The target is a Mur ligase C-terminal domain-containing protein from Paracoccaceae.

Target sequence: MTQAQWPARMQRLLSGRLVELAGNAELWLDGGHNPAAGEALAAHIATLPKKSTYLICGMLNTKDILGYLKPFSAHVDGLIGVSIPNEINTLSAEETVGKARAAGMHSMAAQTIGNAIQTVIQKDPNARILLCGSLYLAGEILRQNNQPKG

Starting binder sequence: MSEQLKEFLKELPEAGDPYELLEAAAPYAVFQRKQAGSDKTAEDLAKEFYEVMKELVSIEKLIPYYEFALRRLKEIMAQQ

Every structure here, and every verdict on whether a mutation strengthens, weakens or preserves binding, comes from computation rather than measurement.

The predicted affinity conferred by A25->L trails that of the starting design, our first baseline. The mutation enlarges a side chain in the binder's second helix. Neither version can be placed on the target with confidence, so contacts cannot explain the difference.

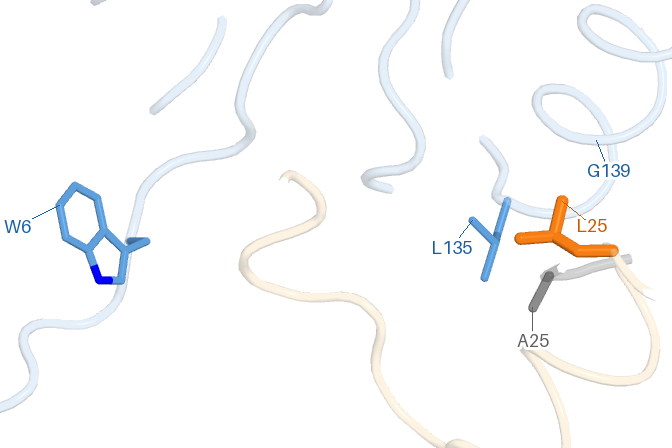
A25->L near target W6, L135 and G139, with the old side chain in gray, the new one in orange and target residues in blue. Throughout, dashed lines are the polar contacts of just the one model drawn; some don't hold up in repeat predictions, and the text doesn't count them.

According to the prediction, the F8->H + E11->L variant binds worse than the baseline. In the first helix, a hydrophobic ring becomes polar and an acid becomes hydrophobic. The binding mode is still uncertain, leaving no structural explanation.

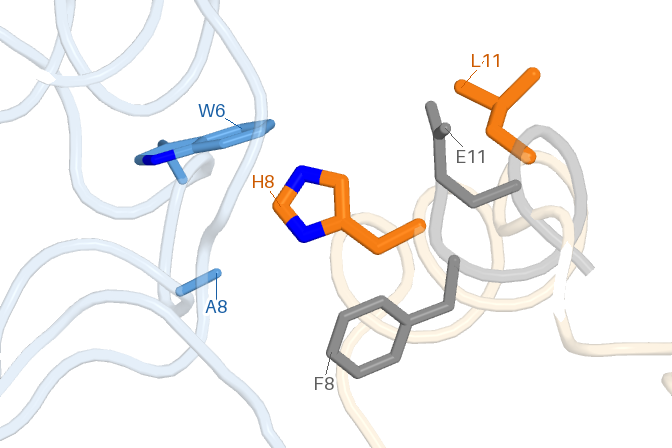
F8->H + E11->L near target W6 and A8, with the old binder laid onto the new pose.

For P27->Y, the predicted effect is strongly favorable. A credible complex now appears, with Y27 resting against G139, L142 and R143 on a target helix. Proline lacks the backbone NH that a helix uses for hydrogen bonding, so replacing it may steady the second helix as well as add contact surface. This design becomes the baseline.

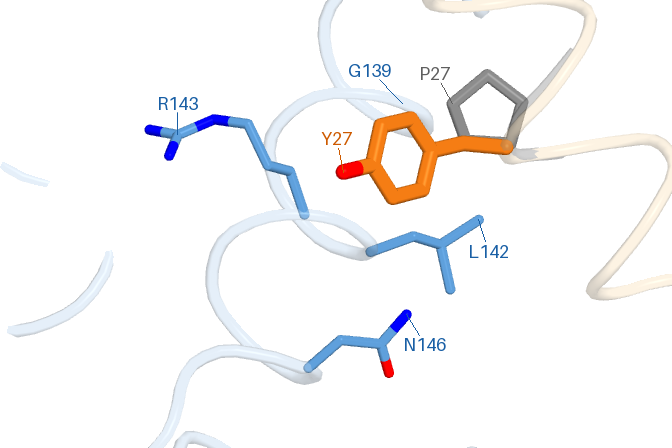
P27->Y with target G139, L142, R143 and N146.

E11->R yields a binder expected to grip the target far less firmly than the baseline. In the first helix, E11 forms a salt bridge with target K63. Arginine makes a hydrogen bond to target H33 but puts a positive charge beside that lysine, and trading attraction for repulsion probably outweighs the new bond.

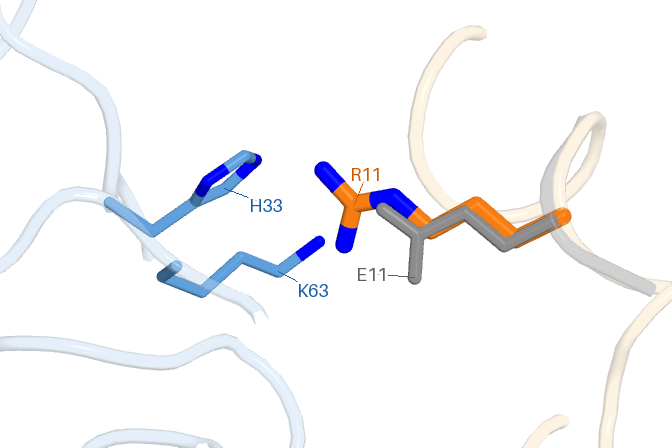
E11->R with target H33 and K63.

The computed affinity with L5->K + L21->F falls far below the baseline's. In the first helix, L5 only grazes target L135, and lysine makes no lasting contact. In the second, F21 lies against target Y136 just as leucine does. Binder Q4 also loses its contact with target G31. These modest changes do not readily explain so large a drop.

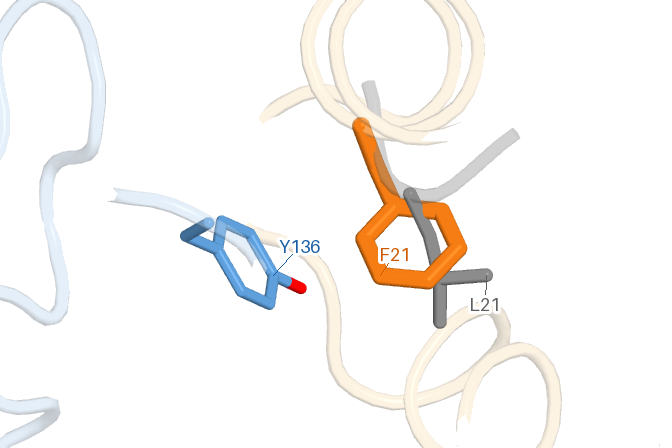
L21->F with target Y136.

The F8->K + F31->V variant is predicted to bind far worse than the baseline. Binder F8 normally covers target L135 and Y136, while F31, in the second helix, nestles among target Q11, L13, L29 and L142. With one ring replaced by a charge and the other by a small side chain, no reliable pose remains. Lost hydrophobic packing is the likely cause, though we cannot divide it between the two.

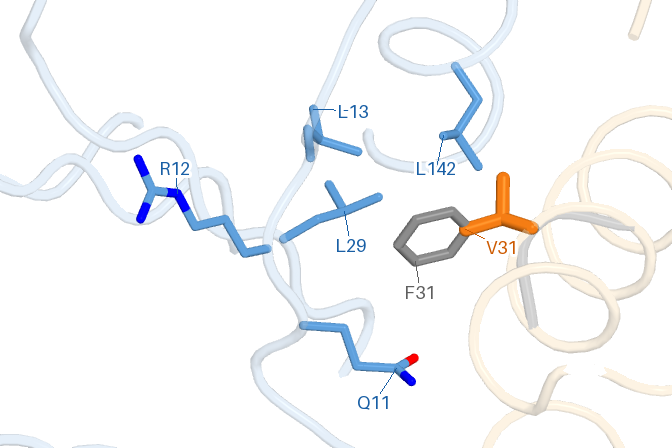
F31->V with target Q11, R12, L13, L29 and L142, the variant laid onto the earlier design's pose.

Y27->F + Q32->H comes out as unfavorable in the prediction. F27 keeps tyrosine's contacts with target L142 and R143 but loses G139. Further along the helix, Q32 brushes target A8 and Q11, and histidine brushes only Q11. Binder Y28 also slips off target A138. The packing looks thinner, but either mutation could be responsible.

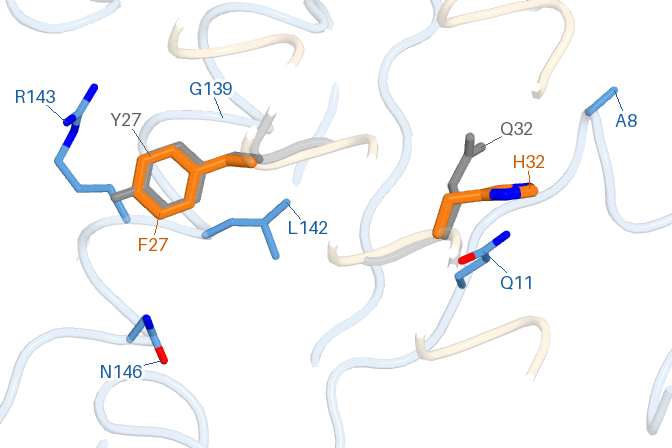
Y27->F + Q32->H with target A8, Q11, G139, L142, R143 and N146.

F8->L + Y28->M gives a binder with a much weaker modelled grip than the baseline. L8 still reaches target L135 and Y136, but position 28 leaves target L135 and A138 for L142. Binder Q4, A24 and F31 lose contacts with target G31, Y136 and L29, respectively. New hydrogen bonds from binder Q79 and Q80 to target N146 apparently cannot make up for the disturbed center.

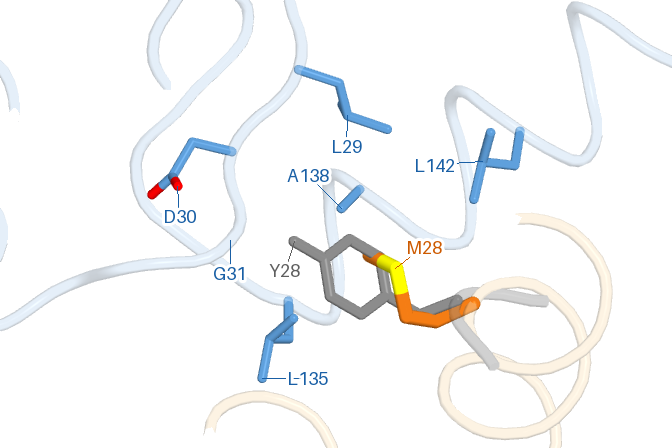
Y28->M with target L29, D30, G31, L135, A138 and L142.

The affinity predicted for F8->Y + A24->G lies far below the baseline's. Y8 gives up target Y136 but keeps L135, touches W6 and G31, and hydrogen-bonds to D30 and the G31 backbone. In the second helix, glycine loses alanine's contact with target Y136 and merely skims L135 and G139. Binder D17 also approaches the like-charged target E87. Glycine tends to destabilize helices and may contribute, but the pair does not isolate it. Notice that extra hydrogen bonds need not improve a prediction.

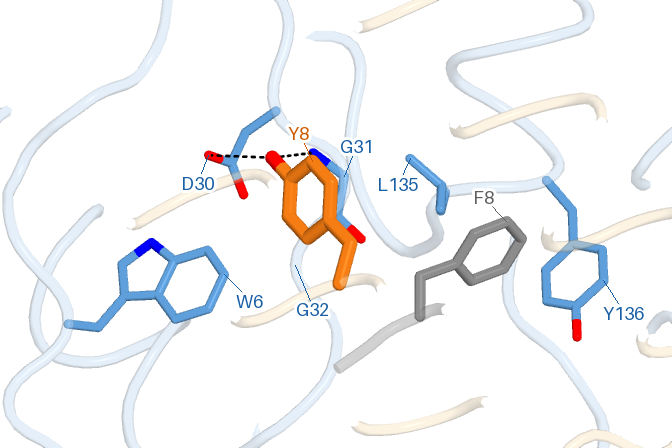
F8->Y with target W6, D30, G31, G32, L135 and Y136.

According to the prediction, the L21->H + A24->M variant binds better than the baseline. H21 keeps leucine's packing on target Y136 and adds a hydrogen bond to it. Where alanine touches only Y136, the longer methionine extends over target G139, E140 and R143 too. The pose shifts, and binder E20 and E23 form salt bridges with target R143, although E20 also nears the acidic target E140. Fuller coverage of this target helix plausibly explains the gain, and both mutations enter the baseline.

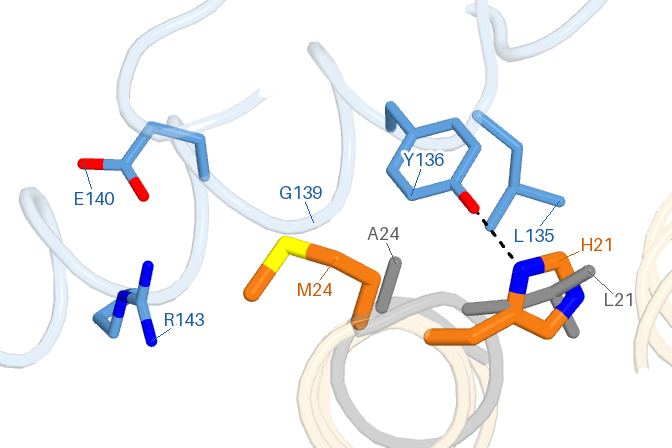
L21->H + A24->M with target L135, Y136, G139, E140 and R143.

For E20->K + A25->L, the computed effect is favorable. Reversing the charge at position 20 gives up the bridge to target R143 but removes the repulsion from target E140. K20 instead forms a salt bridge with target E87, hydrogen-bonds to the N86 backbone and lies along Y136. L25 lightly touches target L135, where alanine has no steady contact.

The pose shifts again. Binder E7 pairs with target R9, F8 trades target Y136 for G31, E11 trades target K63 for a hydrogen bond to H33, and Q4 stops packing against target G31. The contacts suggest a larger role for the lysine, but the mutations are tested together, and both are carried forward.

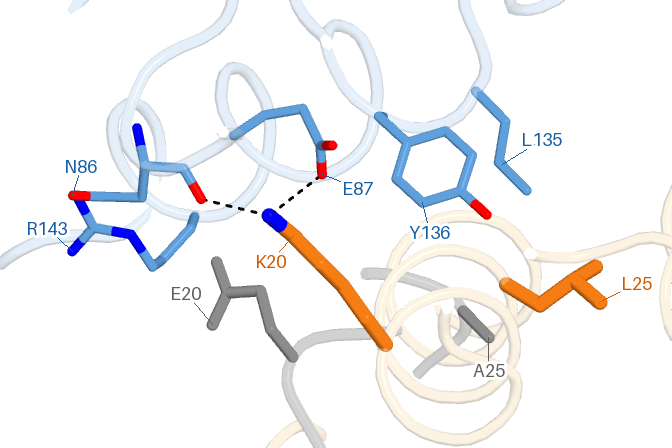
E20->K + A25->L with target N86, E87, L135, Y136 and R143.

Y28->K yields a binder predicted to hold the target far less firmly than the baseline. In mid-interface, Y28 sits against target L29, L135 and A138 and hydrogen-bonds to the G31 backbone. With lysine, the pose can no longer be trusted. This site probably suits a broad ring with a polar tip much better than a flexible, charged chain.

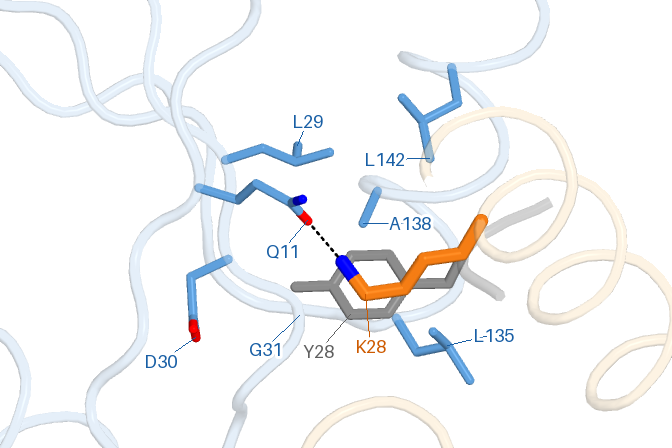
Y28->K with target Q11, L29, D30, G31, L135, A138 and L142.

The modelled affinity conferred by M24->R trails the baseline's by a wide margin. Arginine keeps methionine's contacts with target L135, Y136 and G139 and adds a salt bridge to E140, while binder H21 loses target L135. The contacts alone hardly explain the result. Perhaps partly burying a charge on this nonpolar patch costs more than the bridge returns.

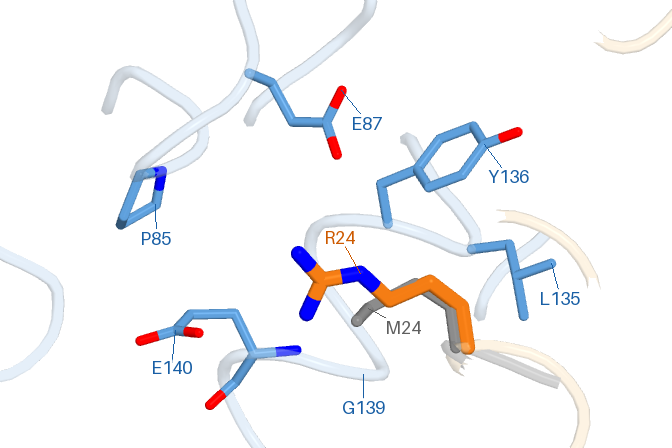
M24->R with target P85, E87, L135, Y136, G139 and E140.

The F8->N + K34->H variant is computed to bind far worse than the baseline. F8 spans target G31, G32 and L135, whereas the smaller, polar asparagine reaches only L135. In the second helix, K34 just grazes target S15, and histidine has no stable contact. Binder L25 settles closer to target L135. Losing the ring seems the likelier cause, though it is not tested alone.

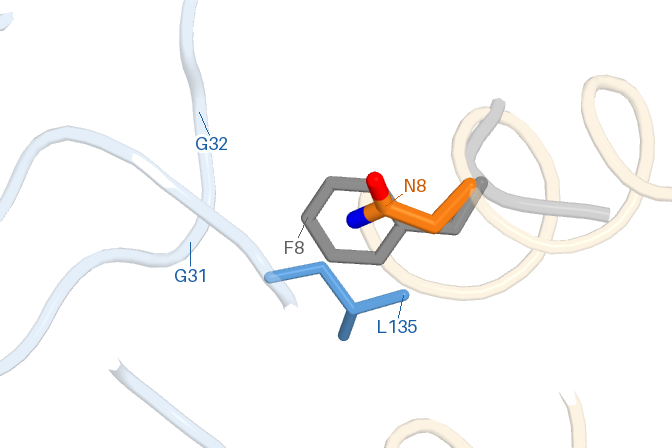
F8->N with target G31, G32 and L135.

H21->W + Y28->M is strongly unfavorable in the prediction. Tryptophan keeps histidine's packing on target L135 and Y136 but not the hydrogen bond. M28 retains only target L135, giving up L29, A138 and the bond to the G31 backbone. Binder L25 gains packing on target L135, while E11 loses packing on target H33. Either mutation could hurt, although the result fits the other replacements of Y28.

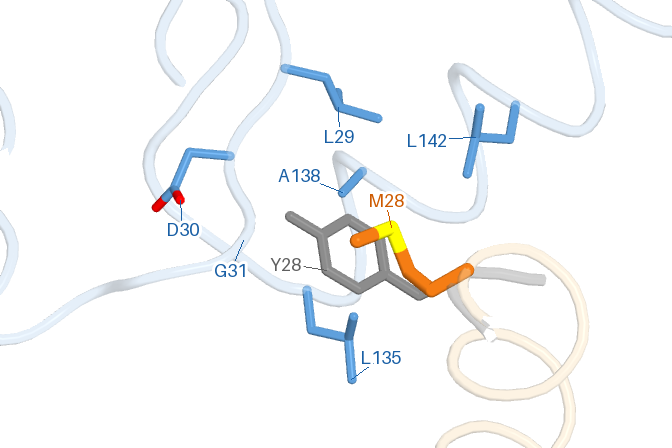
Y28->M with target L29, D30, G31, L135, A138 and L142.

Y27->Q gives a binder expected to grip about as firmly as the baseline. Tyrosine lies on target L142 and R143, and glutamine on G139 and L142. Binder H21 loses target L135 and Q32 loses a hydrogen bond to target Q11, at no clear cost. A ring is therefore dispensable here, which suggests that the earlier gain owes something to removing proline. The baseline keeps Y27.

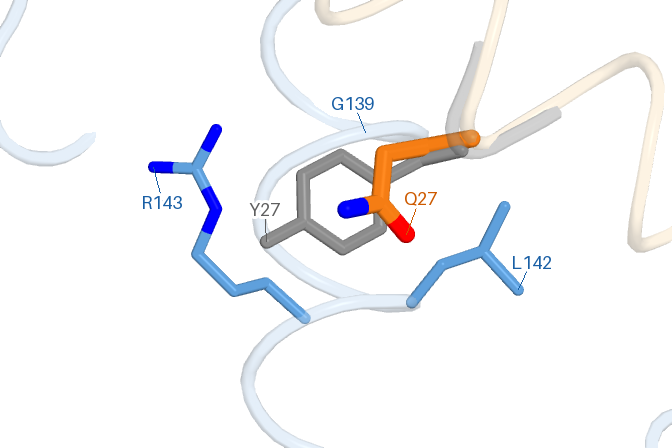
Y27->Q with target G139, L142 and R143.

The predicted affinity with L25->M roughly equals the baseline's. Methionine packs against target L135, which leucine only brushes, yet the closer contact brings no clear benefit. Either hydrophobic chain seems to serve, and L25 stays.

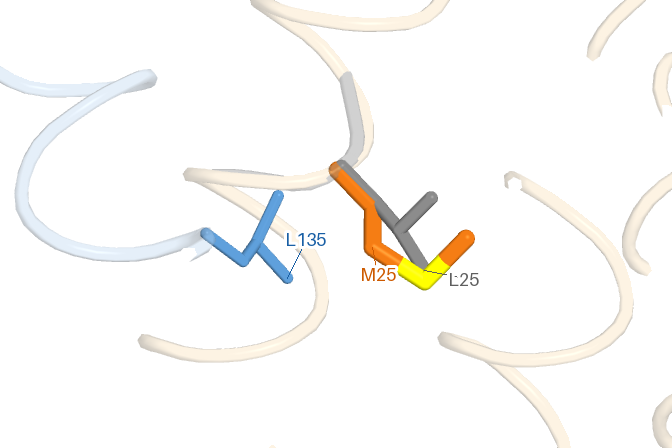
L25->M with target L135.

According to the prediction, the D17->V + Y27->E variant binds far worse than the baseline. In the binder's loop, valine loses aspartate's glancing contact with target Y136. E27 replaces tyrosine's packing on target L142 and R143 with a salt bridge to R143. Binder E23 also pairs with that arginine, but binder R72 brings a like charge near it, and E7 loses its bridge to target R9. Since neutral glutamine is tolerated, the charge or the uncovering of L142 may be at fault, though the loop mutation could be too.

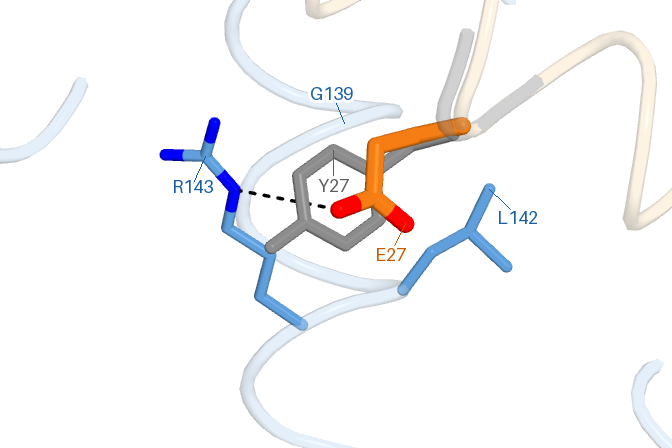
Y27->E with target G139, L142 and R143.

The best design carries E20->K + L21->H + A24->M + A25->L + P27->Y. It is predicted to bind far better than the start, with a confidently modelled interface.

Final binder sequence: MSEQLKEFLKELPEAGDPYKHLEMLAYYAVFQRKQAGSDKTAEDLAKEFYEVMKELVSIEKLIPYYEFALRRLKEIMAQQ

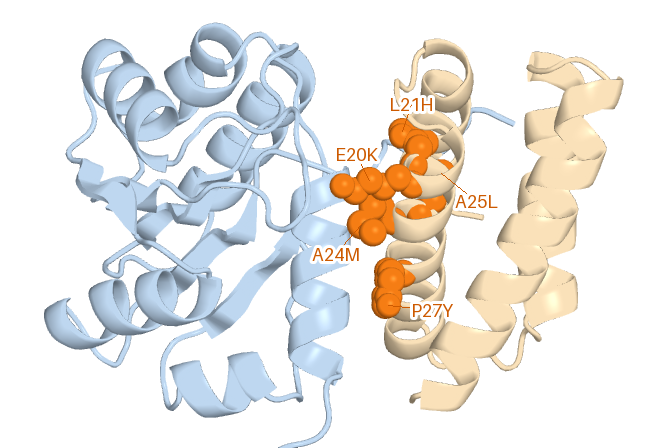
The final complex, with the target in pale blue, the binder in pale orange and side chains that differ from the start as orange spheres.

The predictions favor a binder that covers the target's L135 to R143 helix and the neighboring L29 and G31 with uncharged side chains. Binder Y28 is central, supplying both a ring and a hydrogen bond. M24 provides a long nonpolar chain, and H21 both packs and hydrogen-bonds against target Y136. Phenylalanines at 8 and 31 extend the cover, though they are only ever replaced alongside other mutations. Position 27 accepts tyrosine or glutamine against target L142, and position 25 accepts leucine or methionine.

Around this center, the favored design matches polar partners: binder K20 with target E87 and N86, E7 with R9, E11 with H33, Q4 with D30, Q32 with Q11, and Q35 with the R12 backbone. The predictions argue against proline at 27, arginine at 11 or 24, and lysine at 28. Less directly, they also discourage shrinking the aromatic side chains at 8, 28 and 31, or giving up packing to gain a salt bridge.